# Nanobody variants against a stress-response A/B barrel domain-containing protein

The target is a stress-response A/B barrel domain-containing protein from Rubrobacteraceae.

Target sequence, possibly one domain of the protein: MKVGFQRREIHMVDHLVFFAVREDASPEEVRDLLDSIRNLKDEVPGTVDLSVGEDFSGRSGDYTHALFARFEDAAGLQTYMEHPAHLTVVGKLEATTSGRIVADYEF

Starting nanobody, numbered sequentially rather than by an antibody scheme: QLQLVESGGGLVQAGGSMRLSCAASGSILGKIFGWHRQAPGKQRELVAAIAGEETYYDDSVKGRFTISRDNTKNTVYLQMNSLKVEDTAVYYCARFAVVNFYLYTYWGQGTQVTVSS

The predicted pose of the binder on its target:
């Protein structure tokens, strides 16, 4: 009787965030936010990839920017969420944005 | 609901030291904490955080401030050395919890730190 682990039991995770930068946020505050987000890739172990940018298509409704992050599994996302560097980013988002929407999916 | 009470603030001369305490109403074991500060007319900013064995310090306080905890006293500390006038702010203890991938923040009421020249 042979029992192997299915490869499909290991799921990568994508974390997508759309956020709306307030009109009264200064260019310097926004640059600092984006730099802090970009630094998360190197500061948080287990982050496979990460990017953030301003929407250029005009199809994001009230949201102005999007963040993409990829992790090896859900534990990686949990580690990212709990990491002090990410807590810094959350504070900056609260100070500079009026709203966020988040989707997390496995693949 | 977990309550956080800050103490240890007050008036101190530049170059001096001060230790802030954050007493939690329950166990702090395995939980994530931070110290934030808010100067008049400024936004609240994270100064230091502790999560497991990881610590974080804002560049403005690195080398001068140390976050620590005592699990037996359910207390988180911020040791502040070489204080500067620009460190003047209300300091808040915060606890962070991630539940079902959502971040919850619980705030203390704050303690005033005033650094005189």
């Amino acid at each position: 009787m042979k029992v192997g682990f299915q490869r499909r039991e290991i799921h990568m995770v994508d974390h997508l965030v759309f956020f709306a930068v307030r009109e009264d946020a200064s260019p310097e505050e926004v640059r600092d936010l984006l730099d802090s987000i970009r630094n998360l890739k190197d500061e948080v172990p287990g982050t496979v990839d990460l990017s953030v940018g301003e929407d250029f298509s005009g199809r994001s409704g009230d949201y102005t920017h999007a963040l993409f992050a990829r992790f090896e599994d859900a534990a990686g996302l949990q580690t990212y969420m709990e990491h002090p560097a990410h807590l810094t980013v959350v504070g900056k988002l609260e100070a500079t944005t009026s709203g966020r929407i988040v989707a997390d999916y496995e693949f | 609901q977990l309550q956080l009470v800050e103490s240890g603030g007050g008036l101190v001369q530049a170059g001096g030291s001060m230790r802030l305490s954050c007493a939690a109403s329950g166990s702090i074991l395995g939980k994530i904490f931070g110290w934030h500060r808010q100067a008049p007319g400024k936004q609240r900013e994270l100064v230091a955080a502790i999560a497991g064995e990881e610590t974080y310090y804002d560049d403005s306080v690195k080398g001068r401030f140390t976050i620590s905890r005592d699990n037996t006293k359910n207390t988180v500390y911020l040791q502040m050395n070489s204080l500067k006038v620009e460190d003047t702010a209300v300091y808040y203890c915060a606890r962070f919890a991630v539940v079902n991938f959502y971040l919850y923040t619980y705030w203390g009421q704050g303690t005033q730190v005033t650094v005189s020249s």

All structures here, and the effect of every change, come from computational prediction rather than measurement.

## Design 1: A51M+V98N

Q: What happens when the binder's Ala51, in CDR2, becomes methionine and its Val98, in CDR3, becomes asparagine?

A: Predicted affinity falls sharply. In the starting design, Ala51 rests against target Pro84, and Val98 against target Gln78, Met81 and Glu82. The variant cannot be placed reliably on the target. Crowding at 51 or lost nonpolar packing at 98 could be responsible. The start remains the running best.

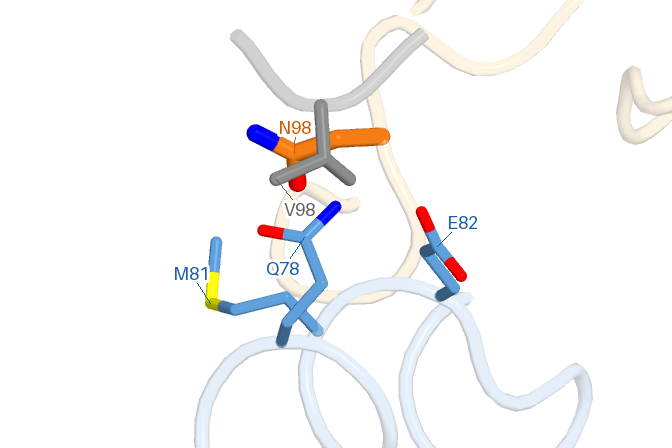
V98N laid onto the starting pose near target Gln78, Met81 and Glu82, with the old side chain gray, the new one orange and target residues blue. Dashes in these pictures mark polar contacts in a single prediction; the text counts only contacts that most of the models share.

## Design 2: A51W

Q: How does the binder respond to tryptophan at position 51, with nothing else changed?

A: A51W is predicted to be deleterious and is dropped. Alanine meets target Pro84 with just a methyl group, whereas the tryptophan variant has no dependable binding arrangement. The space beside the proline may be too tight for an indole ring.

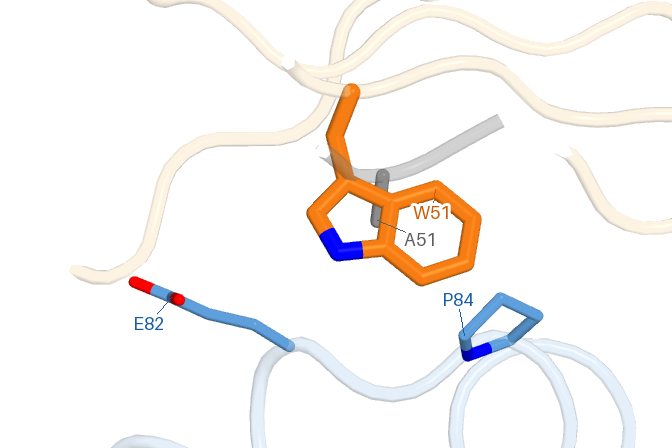
A51W beside target Glu82 and Pro84.

## Design 3: Y56F

Q: What follows from removing the hydroxyl of Tyr56 in the binder's CDR2?

A: Y56F is predicted to be neutral. Tyrosine lies against target Pro84 and Thr88 and hydrogen-bonds to the threonine. Phenylalanine loses that bond but touches both residues, along with target Ala85, suggesting that the hydroxyl is dispensable. The running best keeps tyrosine.

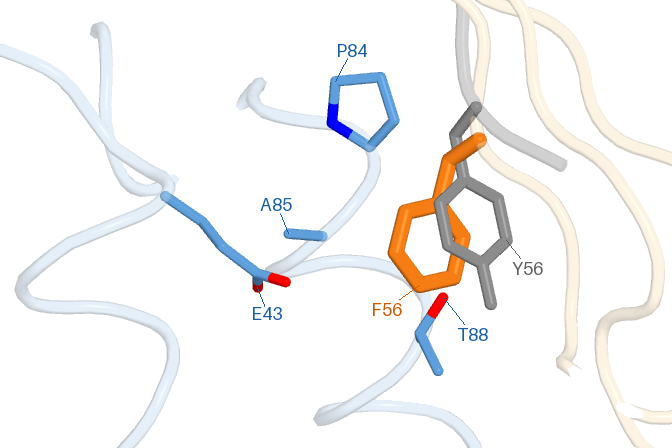
Y56F with target Glu43, Pro84, Ala85 and Thr88.

## Design 4: A51V+Y56L

Q: How do two branched side chains in CDR2, valine at 51 and leucine at 56, affect the binder?

A: This design is predicted to bind more weakly and is set aside. Both original residues touch target Pro84, but the new complex is too uncertain for its contacts to be read. Valine may crowd the proline, or leucine may fit less well than the ring it replaces.

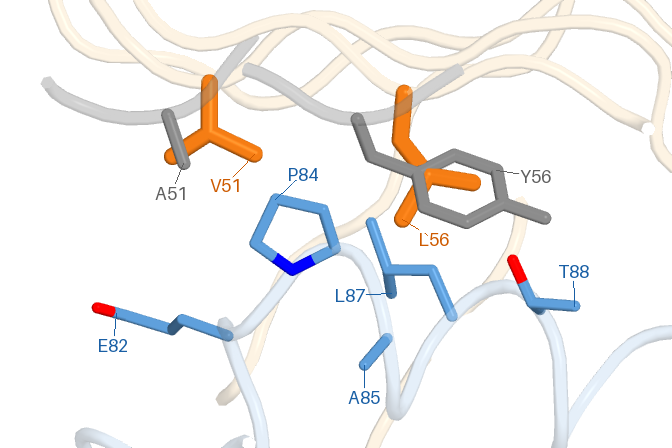
A51V+Y56L among target Glu82, Pro84, Ala85, Leu87 and Thr88.

## Design 5: F96Y+T105R

Q: In CDR3, what comes of adding a hydroxyl to Phe96 and turning Thr105 into arginine?

A: Predicted binding is about the same, and neither change is kept. Tyr96 meets target Leu87 as phenylalanine does. Arg105 forms a salt bridge with target Glu94, where threonine has no consistent contact. Meanwhile, binder Gln43 loses touch with target Ala95, and binder Phe101 with target Gln78, so gains and losses may cancel.

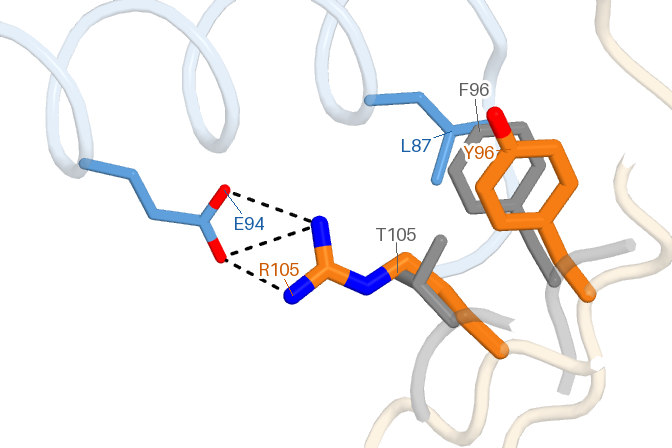
F96Y+T105R with target Leu87 and Glu94.

## Design 6: Y56F+V98G

Q: What if phenylalanine at binder position 56 is paired with glycine at 98?

A: The pair is computed to be strongly unfavorable, and no trustworthy complex emerges. Because Y56F alone is neutral, V98G is the likely cause. Glycine removes the side chain that sits against target Gln78, Met81 and Glu82, and may also loosen CDR3.

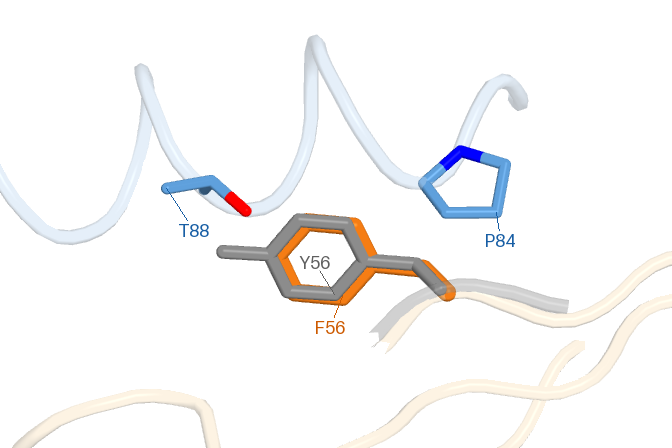
Y56F laid onto the starting pose beside target Pro84 and Thr88.

## Design 7: Y102R

Q: What is the effect of exchanging Tyr102, in the binder's CDR3, for arginine?

A: Predicted affinity rises, and Y102R enters the running best. Tyrosine and arginine both only graze target Met81, so direct contacts do not explain the gain. A positive charge might suit this acidic target, or a partly exposed position in the loop.

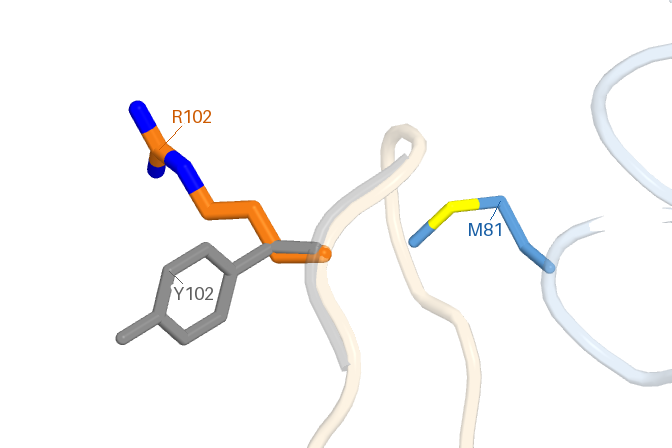
Y102R near target Met81.

## Design 8: L103M

Q: With Arg102 in place, how does methionine compare with leucine at CDR3 position 103?

A: Predicted binding is weaker with L103M, so leucine stays. Leu103 spans target Leu87 and Val90, while methionine retains only Leu87. Binder Phe101 picks up a contact with target Met81, apparently without making up the difference. Leucine's branched shape seems to fit this nonpolar stretch of helix better.

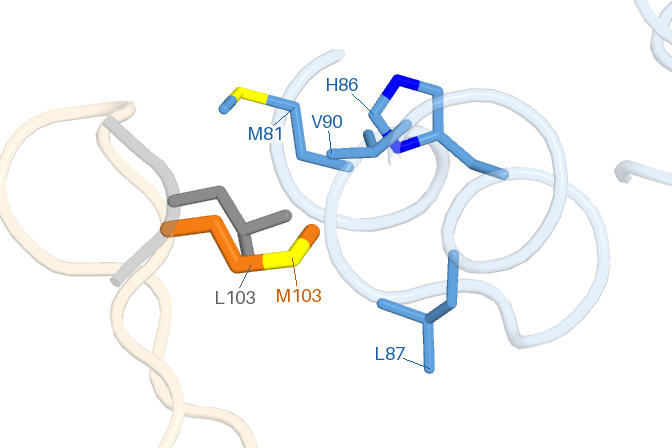
L103M with target Met81, His86, Leu87 and Val90.

## Design 9: F96G

Q: What does replacing the binder's Phe96 with glycine do?

A: F96G is predicted to be highly deleterious and is discarded. The ring covers target Leu87, and without it the binder's position becomes uncertain. Glycine probably leaves a hole in the hydrophobic interface and may weaken the base of CDR3.

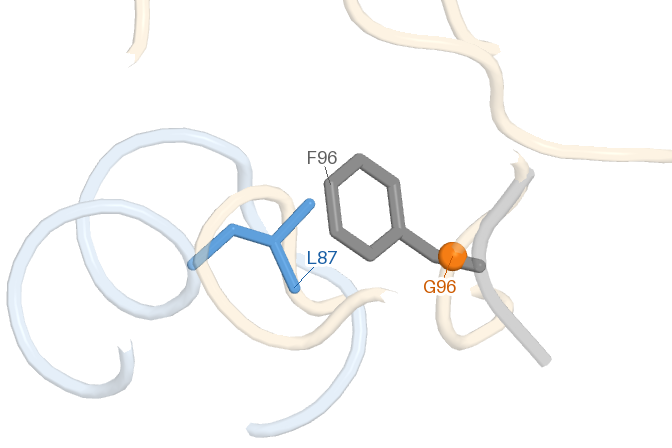
F96G laid onto the earlier design's pose beside target Leu87.

## Design 10: R102F

Q: How does the binder fare when Arg102 gives way to phenylalanine?

A: Predicted affinity falls, and arginine is retained. Either residue only brushes target Met81, so the contacts again offer no explanation. Arginine now outranks both tyrosine and phenylalanine, which hints that this position prefers charge or flexibility to an aromatic ring.

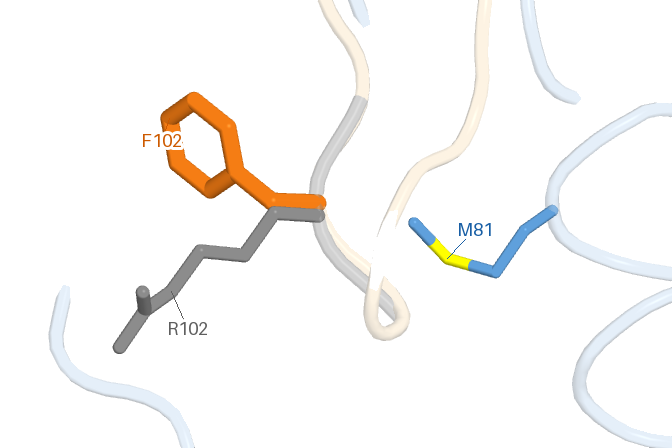
R102F near target Met81.

## Design 11: I32V+F96Y

Q: What results from shortening Ile32 in CDR1 to valine while placing tyrosine at CDR3 position 96?

A: The combination is computed to be unfavorable and is not adopted. Ile32 sits against target Glu82, whereas valine only skims Glu82 and Leu87. Tyr96 maintains the contact with target Leu87, but binder Val98 loses the backbone hydrogen bond to target Gln78 that it has in the running best. Valine's shorter reach is a plausible cause, although neither change is tested alone.

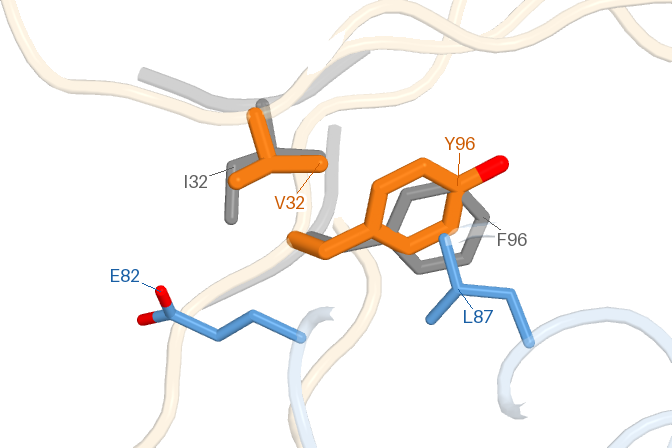
I32V+F96Y with target Glu82 and Leu87.

## Design 12: V98I

Q: Isoleucine is one carbon larger than valine. What does that difference mean at binder position 98?

A: The V98I design is predicted to bind much more weakly, so valine stays. Isoleucine still touches target Met81 and Glu82, but loses both the packing and the backbone hydrogen bond with Gln78, while binder Phe101 gains contact with Met81. The extra bulk may shift the loop. Together with the asparagine and glycine variants, this suggests a site closely matched to valine.

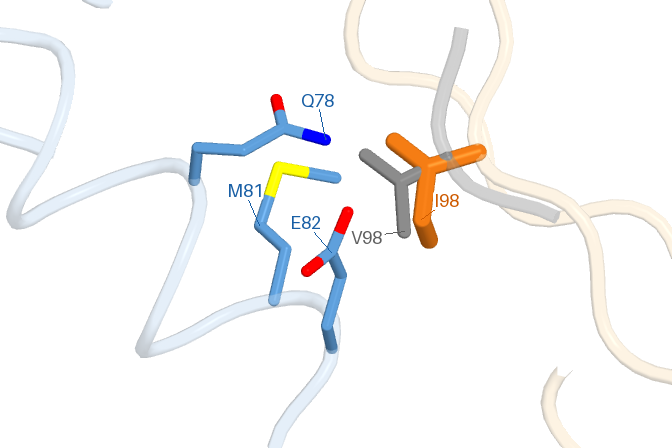
V98I against target Gln78, Met81 and Glu82.

## Design 13: F101G

Q: What happens if Phe101, in the binder's CDR3, becomes glycine?

A: Predicted binding is far weaker, and the change is rejected. Phenylalanine lies against target Leu77 and Gln78, while the glycine variant finds no convincing placement. The ring probably helps anchor the loop to this helix.

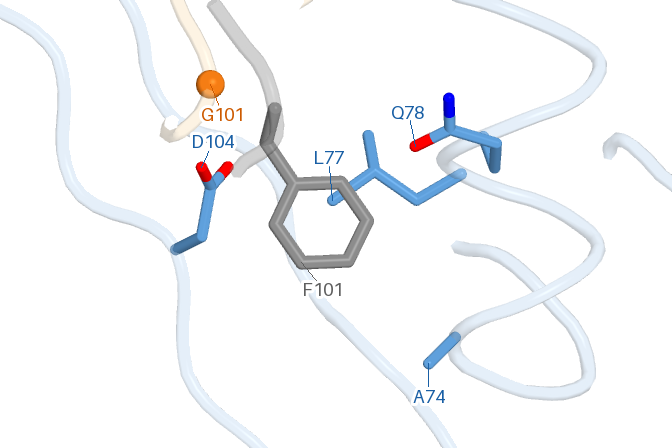
F101G with target Ala74, Leu77, Gln78 and Asp104.

## Design 14: Y56M

Q: How does methionine serve in place of the binder's Tyr56?

A: Y56M is predicted to be beneficial and joins Y102R in the running best. Just before this change, Tyr56 contacts only target Pro84. Methionine reaches both Pro84 and Ala85, and binder Glu54 also settles against Pro84. Phenylalanine reaches Ala85 in design 3 without a gain, so that contact alone is an unlikely explanation. A flexible, unbranched chain may let CDR2 fit more closely.

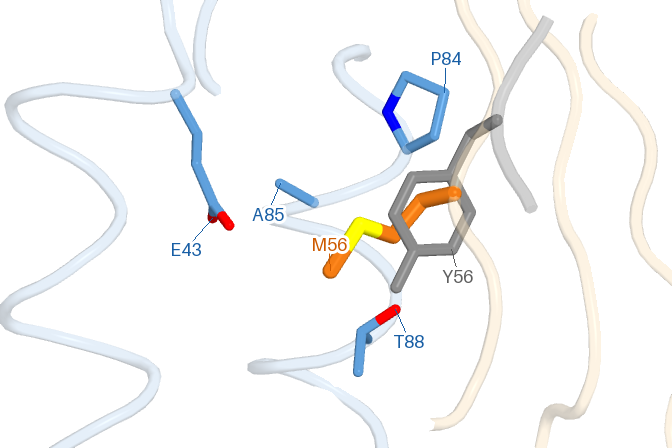
Y56M with target Glu43, Pro84, Ala85 and Thr88.

## Design 15: A49P+E54I

Q: What do proline for Ala49 and isoleucine for Glu54 do together in the binder's CDR2?

A: This design is predicted to bind much more tightly and becomes the running best. Pro49 touches target Pro84 and Leu87, as alanine does in the previous design. Ile54 keeps glutamate's contact with Pro84 and adds target His83, while framework Leu46 of the binder loses target Thr88. Proline may stiffen the backbone, and isoleucine replaces a charge that is costly to bury with nonpolar surface. Their separate contributions are unknown.

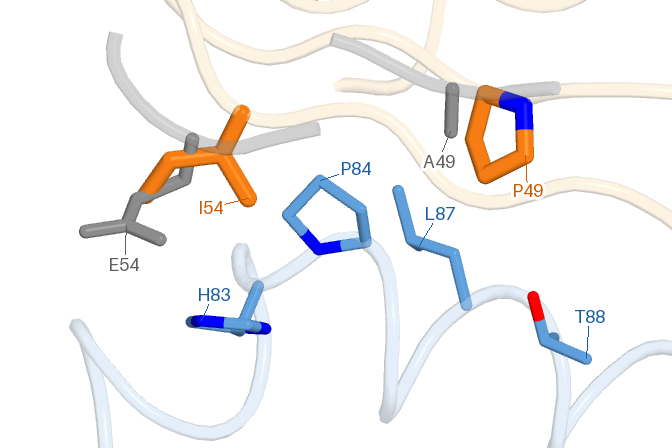
A49P+E54I with target His83, Pro84, Leu87 and Thr88.

## Design 16: F101G

Q: What does glycine at 101 do in a binder that now carries Pro49, Ile54 and Met56?

A: F101G is again predicted to be deleterious, though less severely than before. Phe101 now covers target Ala74, Leu77, Gln78 and Met81, whereas glycine scarcely reaches Met81. The binder does hold a defined position this time, perhaps supported by the altered CDR2. Phenylalanine is retained.

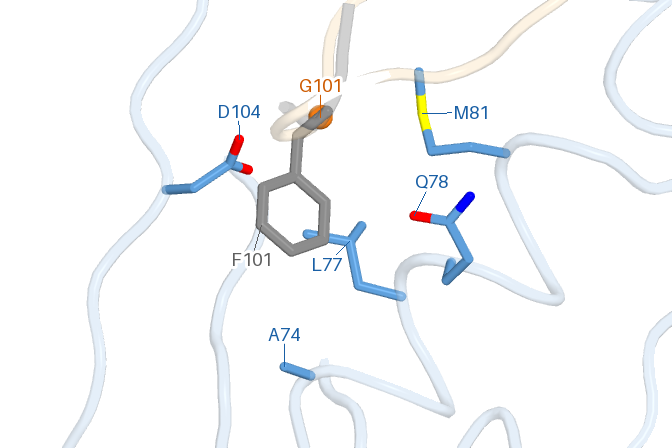
F101G with target Ala74, Leu77, Gln78, Met81 and Asp104.

## Design 17: F101P

Q: How does proline compare with phenylalanine at the same CDR3 position?

A: Predicted affinity falls steeply with F101P, leaving the running best unchanged. The modelled complex is too uncertain to assign new contacts. Proline lacks the reach that lets phenylalanine cover target Ala74, Leu77, Gln78 and Met81. Its constrained backbone may also distort CDR3, which could explain why it fares worse than glycine.

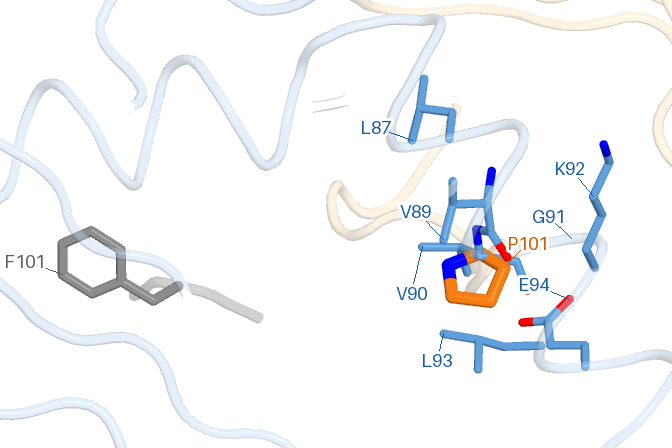
F101P laid onto the earlier design's pose, with target Leu87 and Val89 through Glu94 drawn.

## The overall best: A49P+E54I+Y56M+Y102R

Design 15 ranks highest, with this sequence: QLQLVESGGGLVQAGGSMRLSCAASGSILGKIFGWHRQAPGKQRELVAPIAGEITMYDDSVKGRFTISRDNTKNTVYLQMNSLKVEDTAVYYCARFAVVNFRLYTYWGQGTQVTVSS

It is predicted to bind much more tightly than the start, and its interface is modelled with confidence.

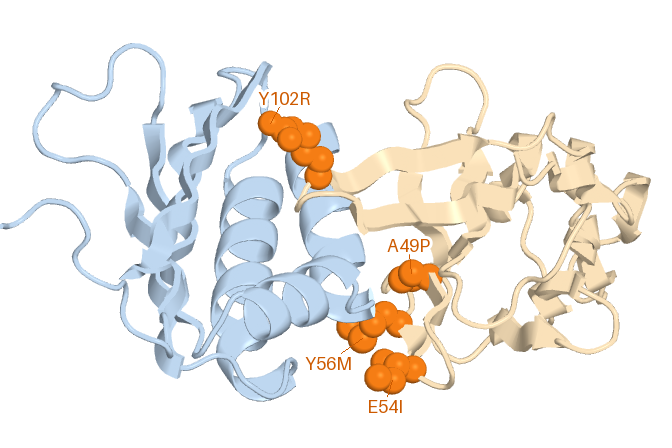
The whole final complex, with the target pale blue, the binder pale orange and the side chains of A49P+E54I+Y56M+Y102R as orange spheres.

## What this target wants from a binder

The predictions favor closely fitted, mostly nonpolar contact with the largely helical target surface from Ala74 to Val90. In CDR3, that means an aromatic ring at 96 over target Leu87, and leucine at 103 across Leu87 and Val90. It also means phenylalanine at 101 along target Ala74, Leu77, Gln78 and Met81, and a compact valine at 98 that preserves the backbone hydrogen bond to Gln78. Arginine is preferred to the aromatics tried at 102, despite making little contact.

Around target Pro84, the favored CDR2 combines a small Ala51, a flexible Met56 and the pair Pro49 and Ile54. Binder Ile32 adds contact with target Glu82, and binder Leu46 with Leu87. Binder Asp59 lies near the like-charged target Asp32, a possible repulsion that no design tests.

The predictions argue against bulk at binder position 51, departures from valine at 98, methionine at 103, and loss of the rings at 96 or 101. They show no clear reward for the hydrogen bond to target Thr88, or for the paired changes that bring a salt bridge to Glu94.